# A minibinder on the surface of cytidine deaminase

The binder covers a surface of bacterial cytidine deaminase made mostly of loops, where aromatic rings and prolines lie among polar and charged side chains.

Target sequence: MKDERIEINYKSYDSLAELSDADAELLKKSEEARLNAYAPYSKFHVGAAIRLENGEIILGTNQENAAYPSGMCAERVALYYAGSQFPNSVIESIAVSAPSANALPVPPCGACRQVLLENEQRQIKKIRVLIGQTKGKIIEFDGSESLLPLAFKESFLR

Starting minibinder, 81 residues: SKYDAMSPEEIMFNVGEAAYSGDIIAMELVVEAFLKKFDQFSPEERMFALMRYLEQLENQFMATGDESYIERAVDAIRRFN

Predicted complex (target, then binder):
């Protein structure tokens, strides 16, 4: 029997100013997109912004529905639109912005991780994932494979 | 829990946050606070909170195979009625 170890590396930025201009633009657009979210039940507004290799930026916002499973997260709104409208374009990066009272960015859920993995396999290229707000700490993962399980991610990010 | 001191609006916000993050520990704590104030929520808010909690319990069962999550789902359906 052998104990094995997996290490997951990510980048942490203390402010928007530490990002490249392109990444800062993408995060700003994801945060601005939150204003268009439909969240009448929770008021928890999430925005997403995807940058395609062709230069297009695609926005998504969470869409709540009282009847599960008719709701949709911001990330999947953006990813499915990209797949539908630009099926042959490579996705370079995604920025996700959710409200946080303090401190640490709120990571994407497991369902969104699966959709990211599918797109990476389809295009044979990792998608960089930026998570945060224009104020506060920002986290970057190189590829969706670096995203942690929800329970492990909570304890790891604390 | 810290959720017990929250307003109904703050409780709903934290239901949304816990559902988004997939934090089952936070979800169960906020649901307990929700249930203590159950009559202060609309039918739509009650449906939303229940369905998001059931989603998280299903995800945990699928990830772990732990049947206690199924038992918690049955209990949740009973308590929200």
């Amino acid at each position: 029997m052998k104990d094995e170890r997996i290490e997951i590396n990510y980048k942490s930025y203390d402010s928007l100013a530490e990002l490249s201009d392109a990444d800062a633009e993408l995060l700003k657009k994801s945060e601005e997109a939150r204003l268009n979210a439909y969240a009448p039940y929770s008021k928890f507004h999430v925005g997403a912004a995807i940058r395609l290799e062709n230069g297009e930026i695609i926005l998504g916002t969470n869409q709540e529905n009282a009847a599960y499973p008719s709701g949709m997260c911001a990330e999947r709104v953006a990813l499915y639109y990209a797949g539908s409208q630009f099926p042959n374009s490579v996705i370079e990066s995604i920025a996700v912005s959710a409200p946080s009272a303090n401190a640490l960015p709120v990571p994407p859920c497991g369902a969104c991780r699966q959709v990211l993995l599918e797109n990476e396999q389809r295009q044979i290229k990792k998608i960089r994932v930026l998570i945060g707000q224009t104020k506060g700490k920002i986290i970057e993962f190189d590829g969706s494979e670096s995203l942690l399980p929800l329970a492990f991610k909570e304890s790891f990010l604390r | 829990s810290k959720y017990d001191a929250m307003s109904p609006e703050e409780i709903m916000f934290n239901v949304g946050e816990a559902a988004y993050s997939g934090d089952i520990i936070a979800m169960e704590l906020v649901v307990e606070a929700f249930l203590k104030k159950f009559d202060q929520f609309s039918p739509e808010e009650r449906m939303f909170a229940l369905m998001r909690y059931l989603e998280q319990l299903e995800n945990q069962f699928m990830a772990t195979g732990d049947e206690s999550y199924i038992e918690r789902a049955v209990d949740a359906i009973r308590r929200f009625n």

Every structure and binding outcome here comes from a predictive model, and none is measured. Each step makes substitutions in the running best and is compared with it.

## The hydrophobic pocket and helix 3

What do Y20W in helix 1 and M51A in helix 3 do to the starting design?

Predicted affinity rises, and both are kept. Binder Tyr20 sits in a pocket lined by target Phe44, Val46, Ala98 and Val106. The larger tryptophan also reaches target Val96 and Ile131, giving up Pro107, Pro108 and a hydrogen bond to Glu75. Binder Ala51 still meets target Tyr68, to which binder Glu58 now hydrogen-bonds as the pose shifts. Fuller hydrophobic packing may help, but either substitution could be responsible.

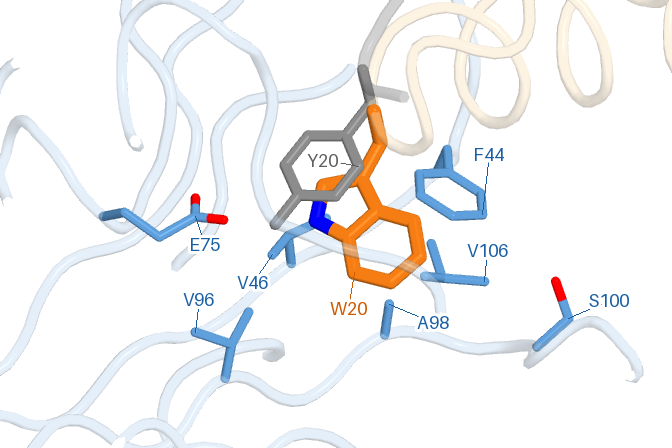
Y20W, with the old side chain gray, the new one orange, and target residues including Phe44, Val46 and Val96 blue. Only one of the repeated predictions is pictured each time, with dashes for its possible hydrogen bonds; some don't hold up in repeat predictions, and the text doesn't count them.

How does R52Q, in helix 3, fare alone?

It outperforms the running best in silico and is carried forward. Binder Arg52 hydrogen-bonds to the backbone of target Asn65, which the shorter, neutral glutamine only grazes. The binder shifts and its Glu55 gains a salt bridge to target Arg76, plausibly outweighing the lost bond.

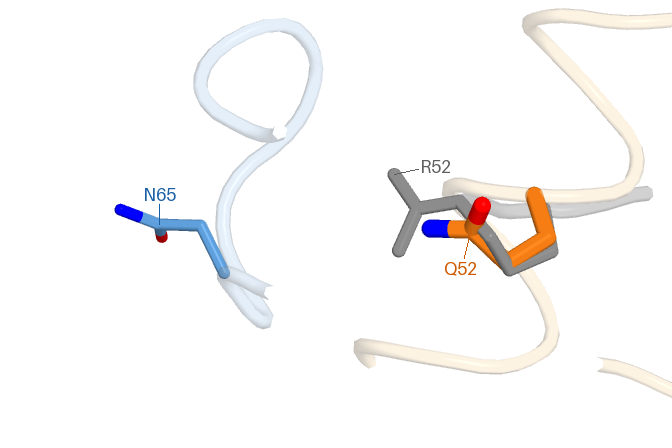
R52Q beside target Asn65.

What follows from F48V, E55S and E58H in helix 3, with Y69L in helix 4?

Predicted affinity falls sharply, and the set is dropped. Binder Phe48 lies against target Tyr41, Ser42, Glu64 and Ala66; in the shifted pose, valine meets Ser100 and Ala101 instead. Binder Ser55 loses the salt bridge, though His58 hydrogen-bonds to target Arg76. Losing both a ring and a charge may unseat helix 3.

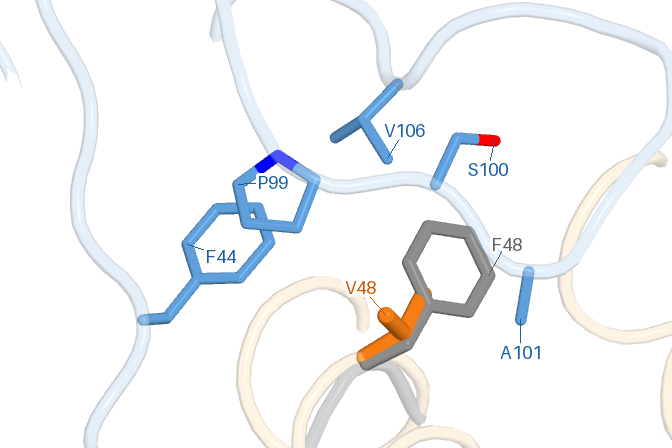
F48V near target Ser100 and Ala101, with the old binder laid onto the new pose.

How do F48Y and N59F, both in helix 3, compare with the running best?

The pair underperforms in silico and is set aside. Binder Tyr48 adds a hydrogen bond to target Glu64 but loses Ala66. Binder Phe59 rests on target Gly110, whereas asparagine only brushed Ala111. Burying a hydroxyl may cost more than its bond returns, though neither substitution is tested alone.

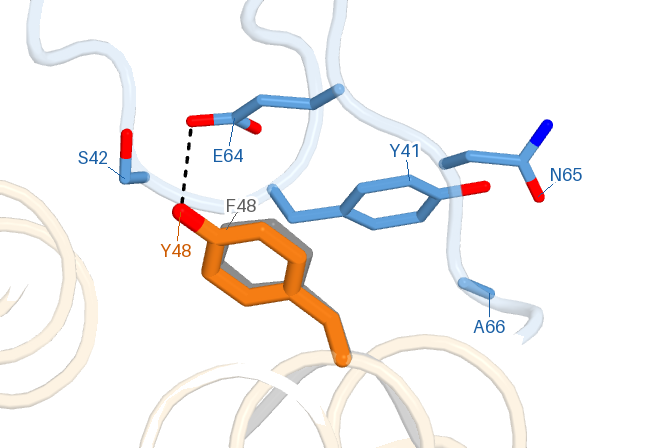
F48Y among target Tyr41, Ser42, Glu64 and Ala66.

## Around the target's aromatic loop residues

What happens with E17A, L29E, E44V and M47R, spread over the first three helices?

The design is more likely to bind, by the model, and becomes the running best. Binder Ala17 stays against target Phe44 but loses glutamate's hydrogen bond to Ser100, and binder Val44 stays against target Tyr41. Binder Arg47 loosens the contact with target Ala66, while position 29 has no stable partner. Removing acids from beside aromatic rings may make those rings easier to bury.

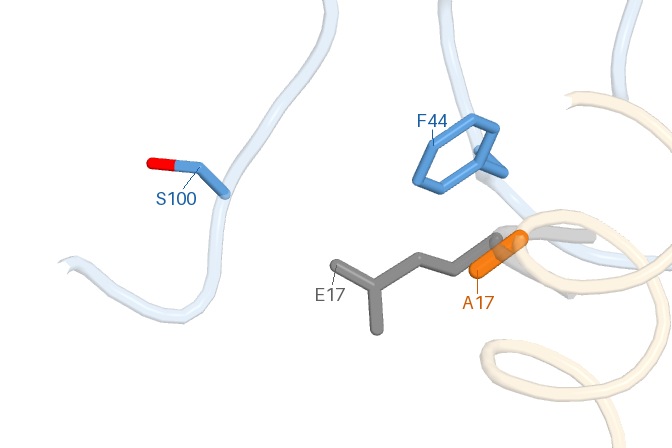
E17A beside target Phe44 and Ser100.

Where do A17V, D23R, R47Y and E55K lead?

The variant underperforms by a wide margin in silico and is discarded. The model cannot place it reliably, so its contacts are unknown. Lysine reverses the charge of binder Glu55, which paired with target Arg76, so repulsion is one possibility. Crowding of target Phe44 by binder Val17 is another.

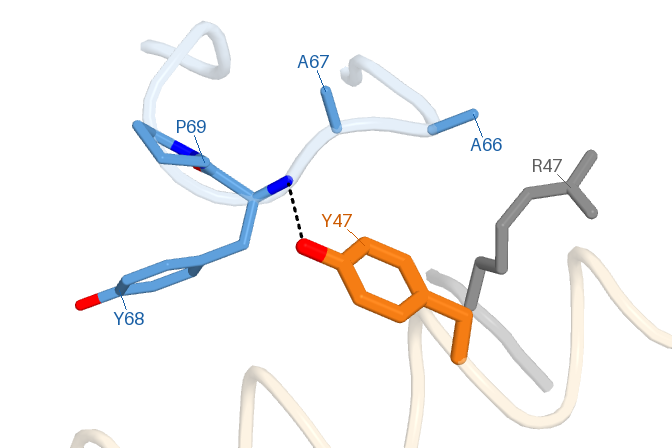
R47Y with target Ala66, Ala67 and Tyr68.

What is the effect of G22I in a loop, plus L54M, E55A and E58H in helix 3?

Predicted affinity falls steeply, so the running best stands. Target Tyr68 loses its packing with binder Leu54 and its hydrogen bond with binder Glu58. Binder Ala55 still touches that ring but cannot pair with target Arg76, and binder Phe48 slips off target Ser42. Together these losses probably loosen helix 3.

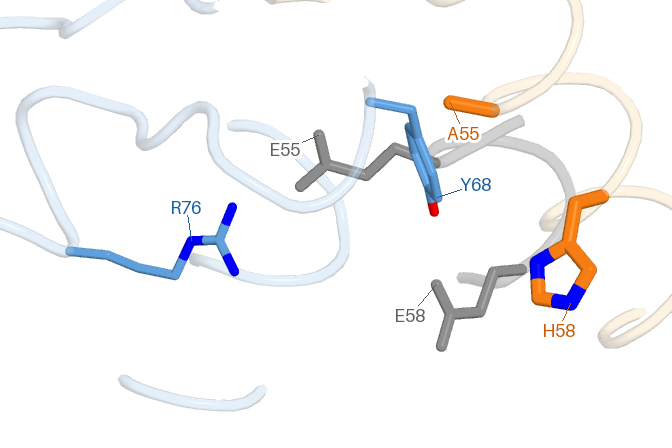
E55A and E58H beside target Tyr68 and Arg76.

## The rim of the interface

How does the design respond to K2P near its N-terminus, with A49V, N59D and A63N in helix 3?

It outperforms the running best in silico, and all four are retained. Binder positions 2 and 49 have no lasting target contact before or after. Binder Asp59 skims target Gly110 as well as Ala111, and binder Asn63 newly brushes target Gly110 and Gln114. Such faint contacts do not explain the gain.

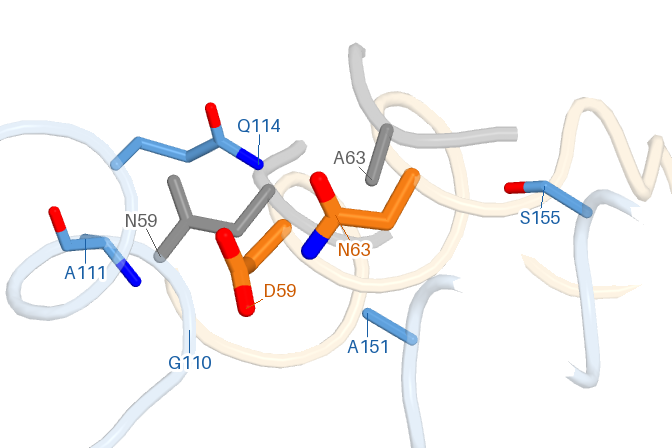
A63N and N59D near target Gly110, Ala111 and Gln114.

What about M12A and G16L in helix 1, with R47W and T64W in helix 3?

This design is far less likely to bind, by the model, and is not kept. No dependable pose emerges. Beforehand, binder Met12 leans on target Tyr41, binder Gly16 lies near target Ser42 and Phe44, and binder Thr64 has a backbone hydrogen bond with target Arg158. Trimming the methionine while enlarging the other three may create both a gap and clashes.

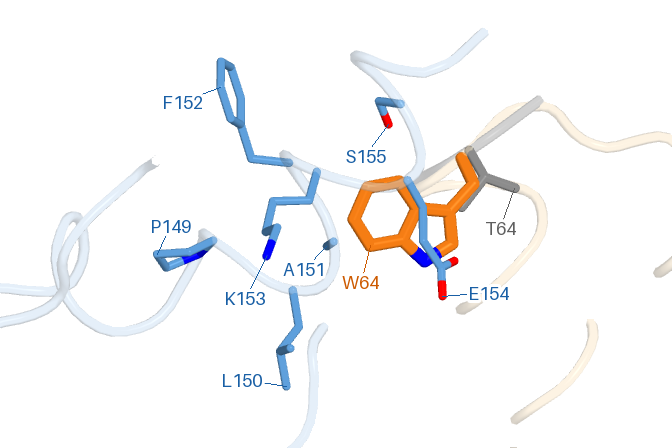
T64W near target Glu154 and Ser155, with the variant laid onto the earlier design's pose.

What does Y69F do in helix 4?

Predicted affinity is about the same, and tyrosine stays. Binder Tyr69 only just reaches target Glu154, and phenylalanine makes no persistent contact, suggesting that the hydroxyl contributes little.

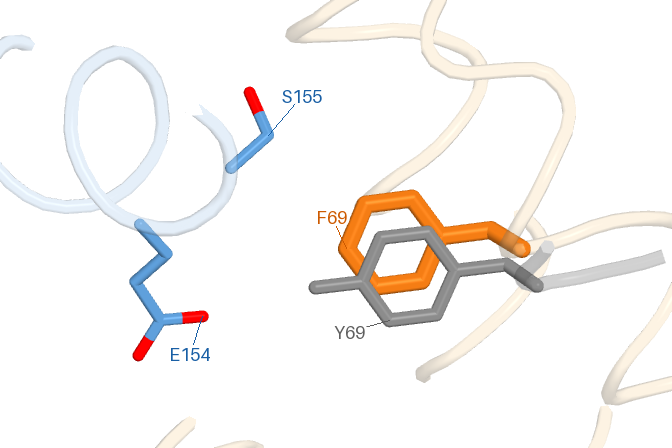
Y69F near target Glu154 and Ser155.

## The contact faces of helices 1 and 3

What comes of combining F13D, W20Y, F48T and E55Y?

Predicted affinity falls a long way, and none is adopted. The variant has no trustworthy pose. In the running best, binder Phe13 covers target Lys43, Phe44 and Pro99, while binder Trp20 fills the pocket and by now hydrogen-bonds to target Glu75. Replacing binder Phe13 and Phe48 with small polar residues probably strips hydrophobic packing from both helices.

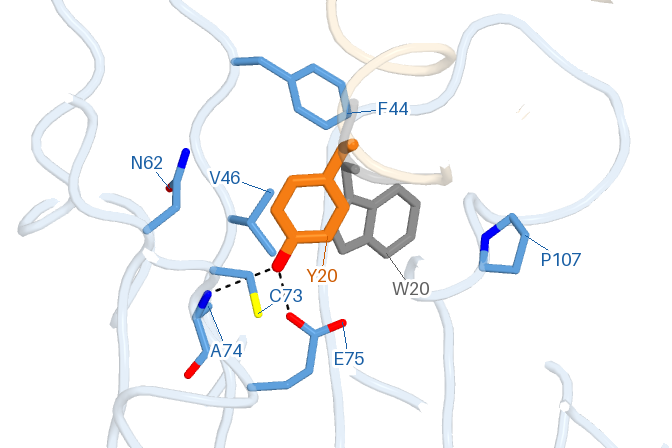
W20Y with target Phe44, Val46, Glu75 and Pro107.

How do F48L and A51G fare together?

They underperform heavily in silico and are dropped. Binder Leu48 keeps target Tyr41 and Glu64 but loses Ser42 and Ala66, the latter now touched by binder Val44. Binder Gly51 hardly reaches target Tyr68, and binder Leu54 and Glu58 lose their hold on it. Leucine lacks the ring's broad face and glycine can destabilize a helix, so both may contribute.

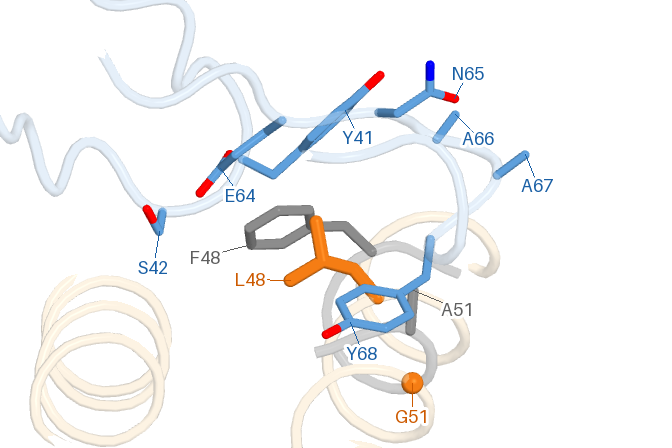
F48L and A51G among target Tyr41, Glu64, Ala66 and Tyr68.

What results from A17T, F48N, A51M and E55Y?

Binding is much less likely, by the model, and the running best is unchanged. With no reliable pose, any explanation is tentative. Binder Asn48 is probably too small and polar to replace the ring, and binder Met51 and Tyr55 may crowd target Tyr68.

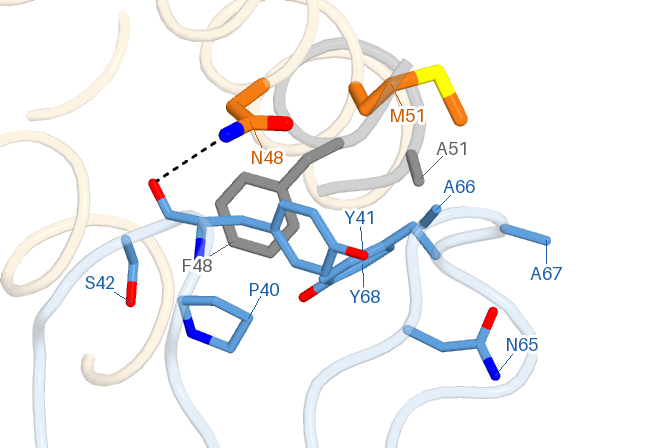
F48N and A51M with target Tyr41, Ala66 and Tyr68.

Which way do F13N, W20Y, Y53R and I70L move the prediction?

Predicted affinity falls greatly, and the set is rejected. Binder Asn13 trades phenylalanine's packing for a hydrogen bond to the backbone of target Ser42. Binder Tyr20 stays in the pocket but loses target Ile131 and Glu75, hydrogen-bonding instead to the Val106 backbone. Binder positions 53 and 70 have no regular target contact, so lost packing in helix 1 seems the likelier cause.

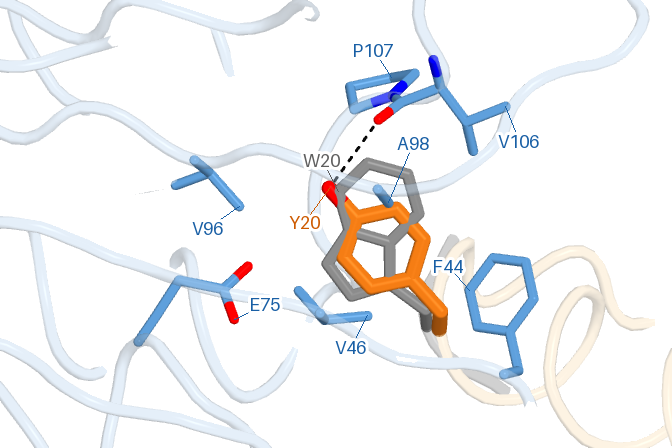
W20Y among target Phe44, Glu75, Val96 and Val106.

How does a step with F13L, F41Y, F48V and A76V turn out?

It underperforms severely in silico and is left behind. Its placement on the target is uncertain. Binder positions 41 and 76 had no stable target contacts, whereas Phe13 and Phe48 did. Their replacements are still hydrophobic, suggesting that ring size and shape matter too.

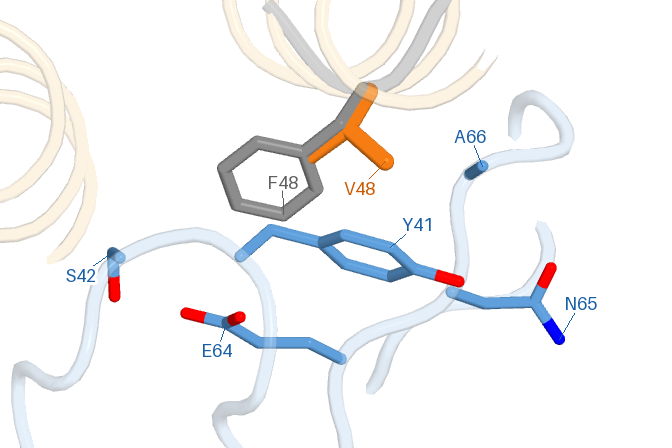
F48V near target Tyr41, Ser42 and Glu64, with the variant laid onto the earlier design's pose.

What does V44I change in helix 3?

The design is about as likely to bind, by the model, so valine remains. Binder Ile44 keeps target Tyr41 and, one carbon larger, also reaches Ala66, with no evident benefit.

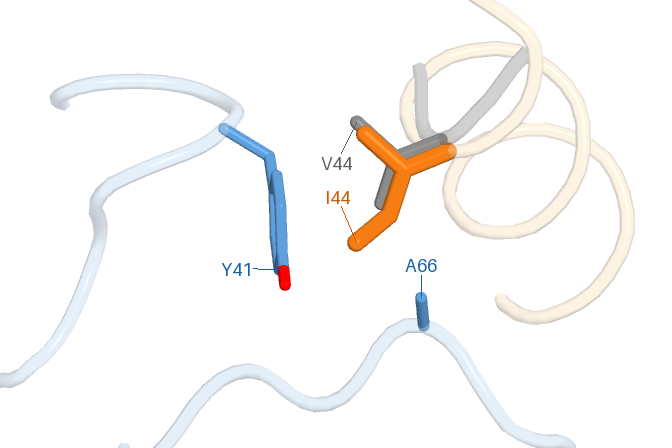
V44I beside target Tyr41 and Ala66.

## The whole interface

The overall best comes from the eighth step and far outperforms the start in silico, with a confidently predicted interface. It carries K2P, E17A, Y20W, L29E, E44V, M47R, A49V, M51A, R52Q, N59D and A63N.

Final sequence: SPYDAMSPEEIMFNVGAAAWSGDIIAMEEVVEAFLKKFDQFSPVERRFVLAQYLEQLEDQFMNTGDESYIERAVDAIRRFN

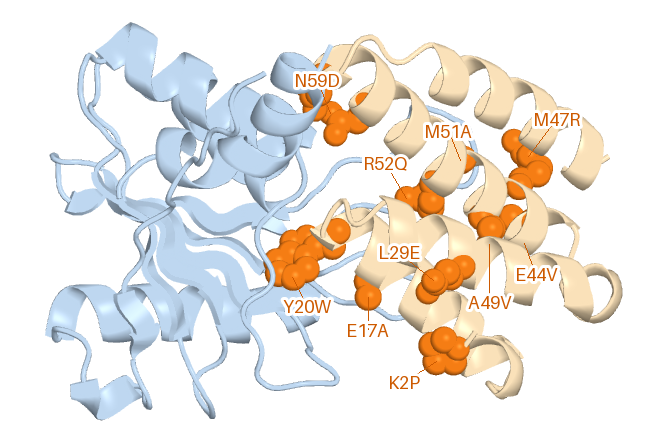
The final complex, with the target pale blue, the binder pale orange, and side chains that differ from the start as orange spheres.

The predictions favor three aromatic anchors on the binder: Phe13 over target Lys43, Phe44 and Pro99; Trp20 in the pocket reaching target Val96 and Ile131; and Phe48 against target Tyr41, Ser42, Glu64 and Ala66. Nonpolar side chains surround them, with binder Ala17 on target Phe44, and binder Met12 and valine or isoleucine at 44 on target Tyr41.

They also favor enclosing target Tyr68 with binder Ala51, Leu54, Glu55 and a hydrogen-bonding Glu58, and prefer glutamine to arginine at binder position 52. At the rim, binder Thr64 and Asp66 hold target Arg158 through a backbone hydrogen bond and a salt bridge.

The model disfavors variants that shrink the anchors or make them polar, remove the acids beside target Tyr68, or add bulk at binder positions 16 and 17. Most of these preferences are inferred from grouped substitutions, so each position's share remains uncertain.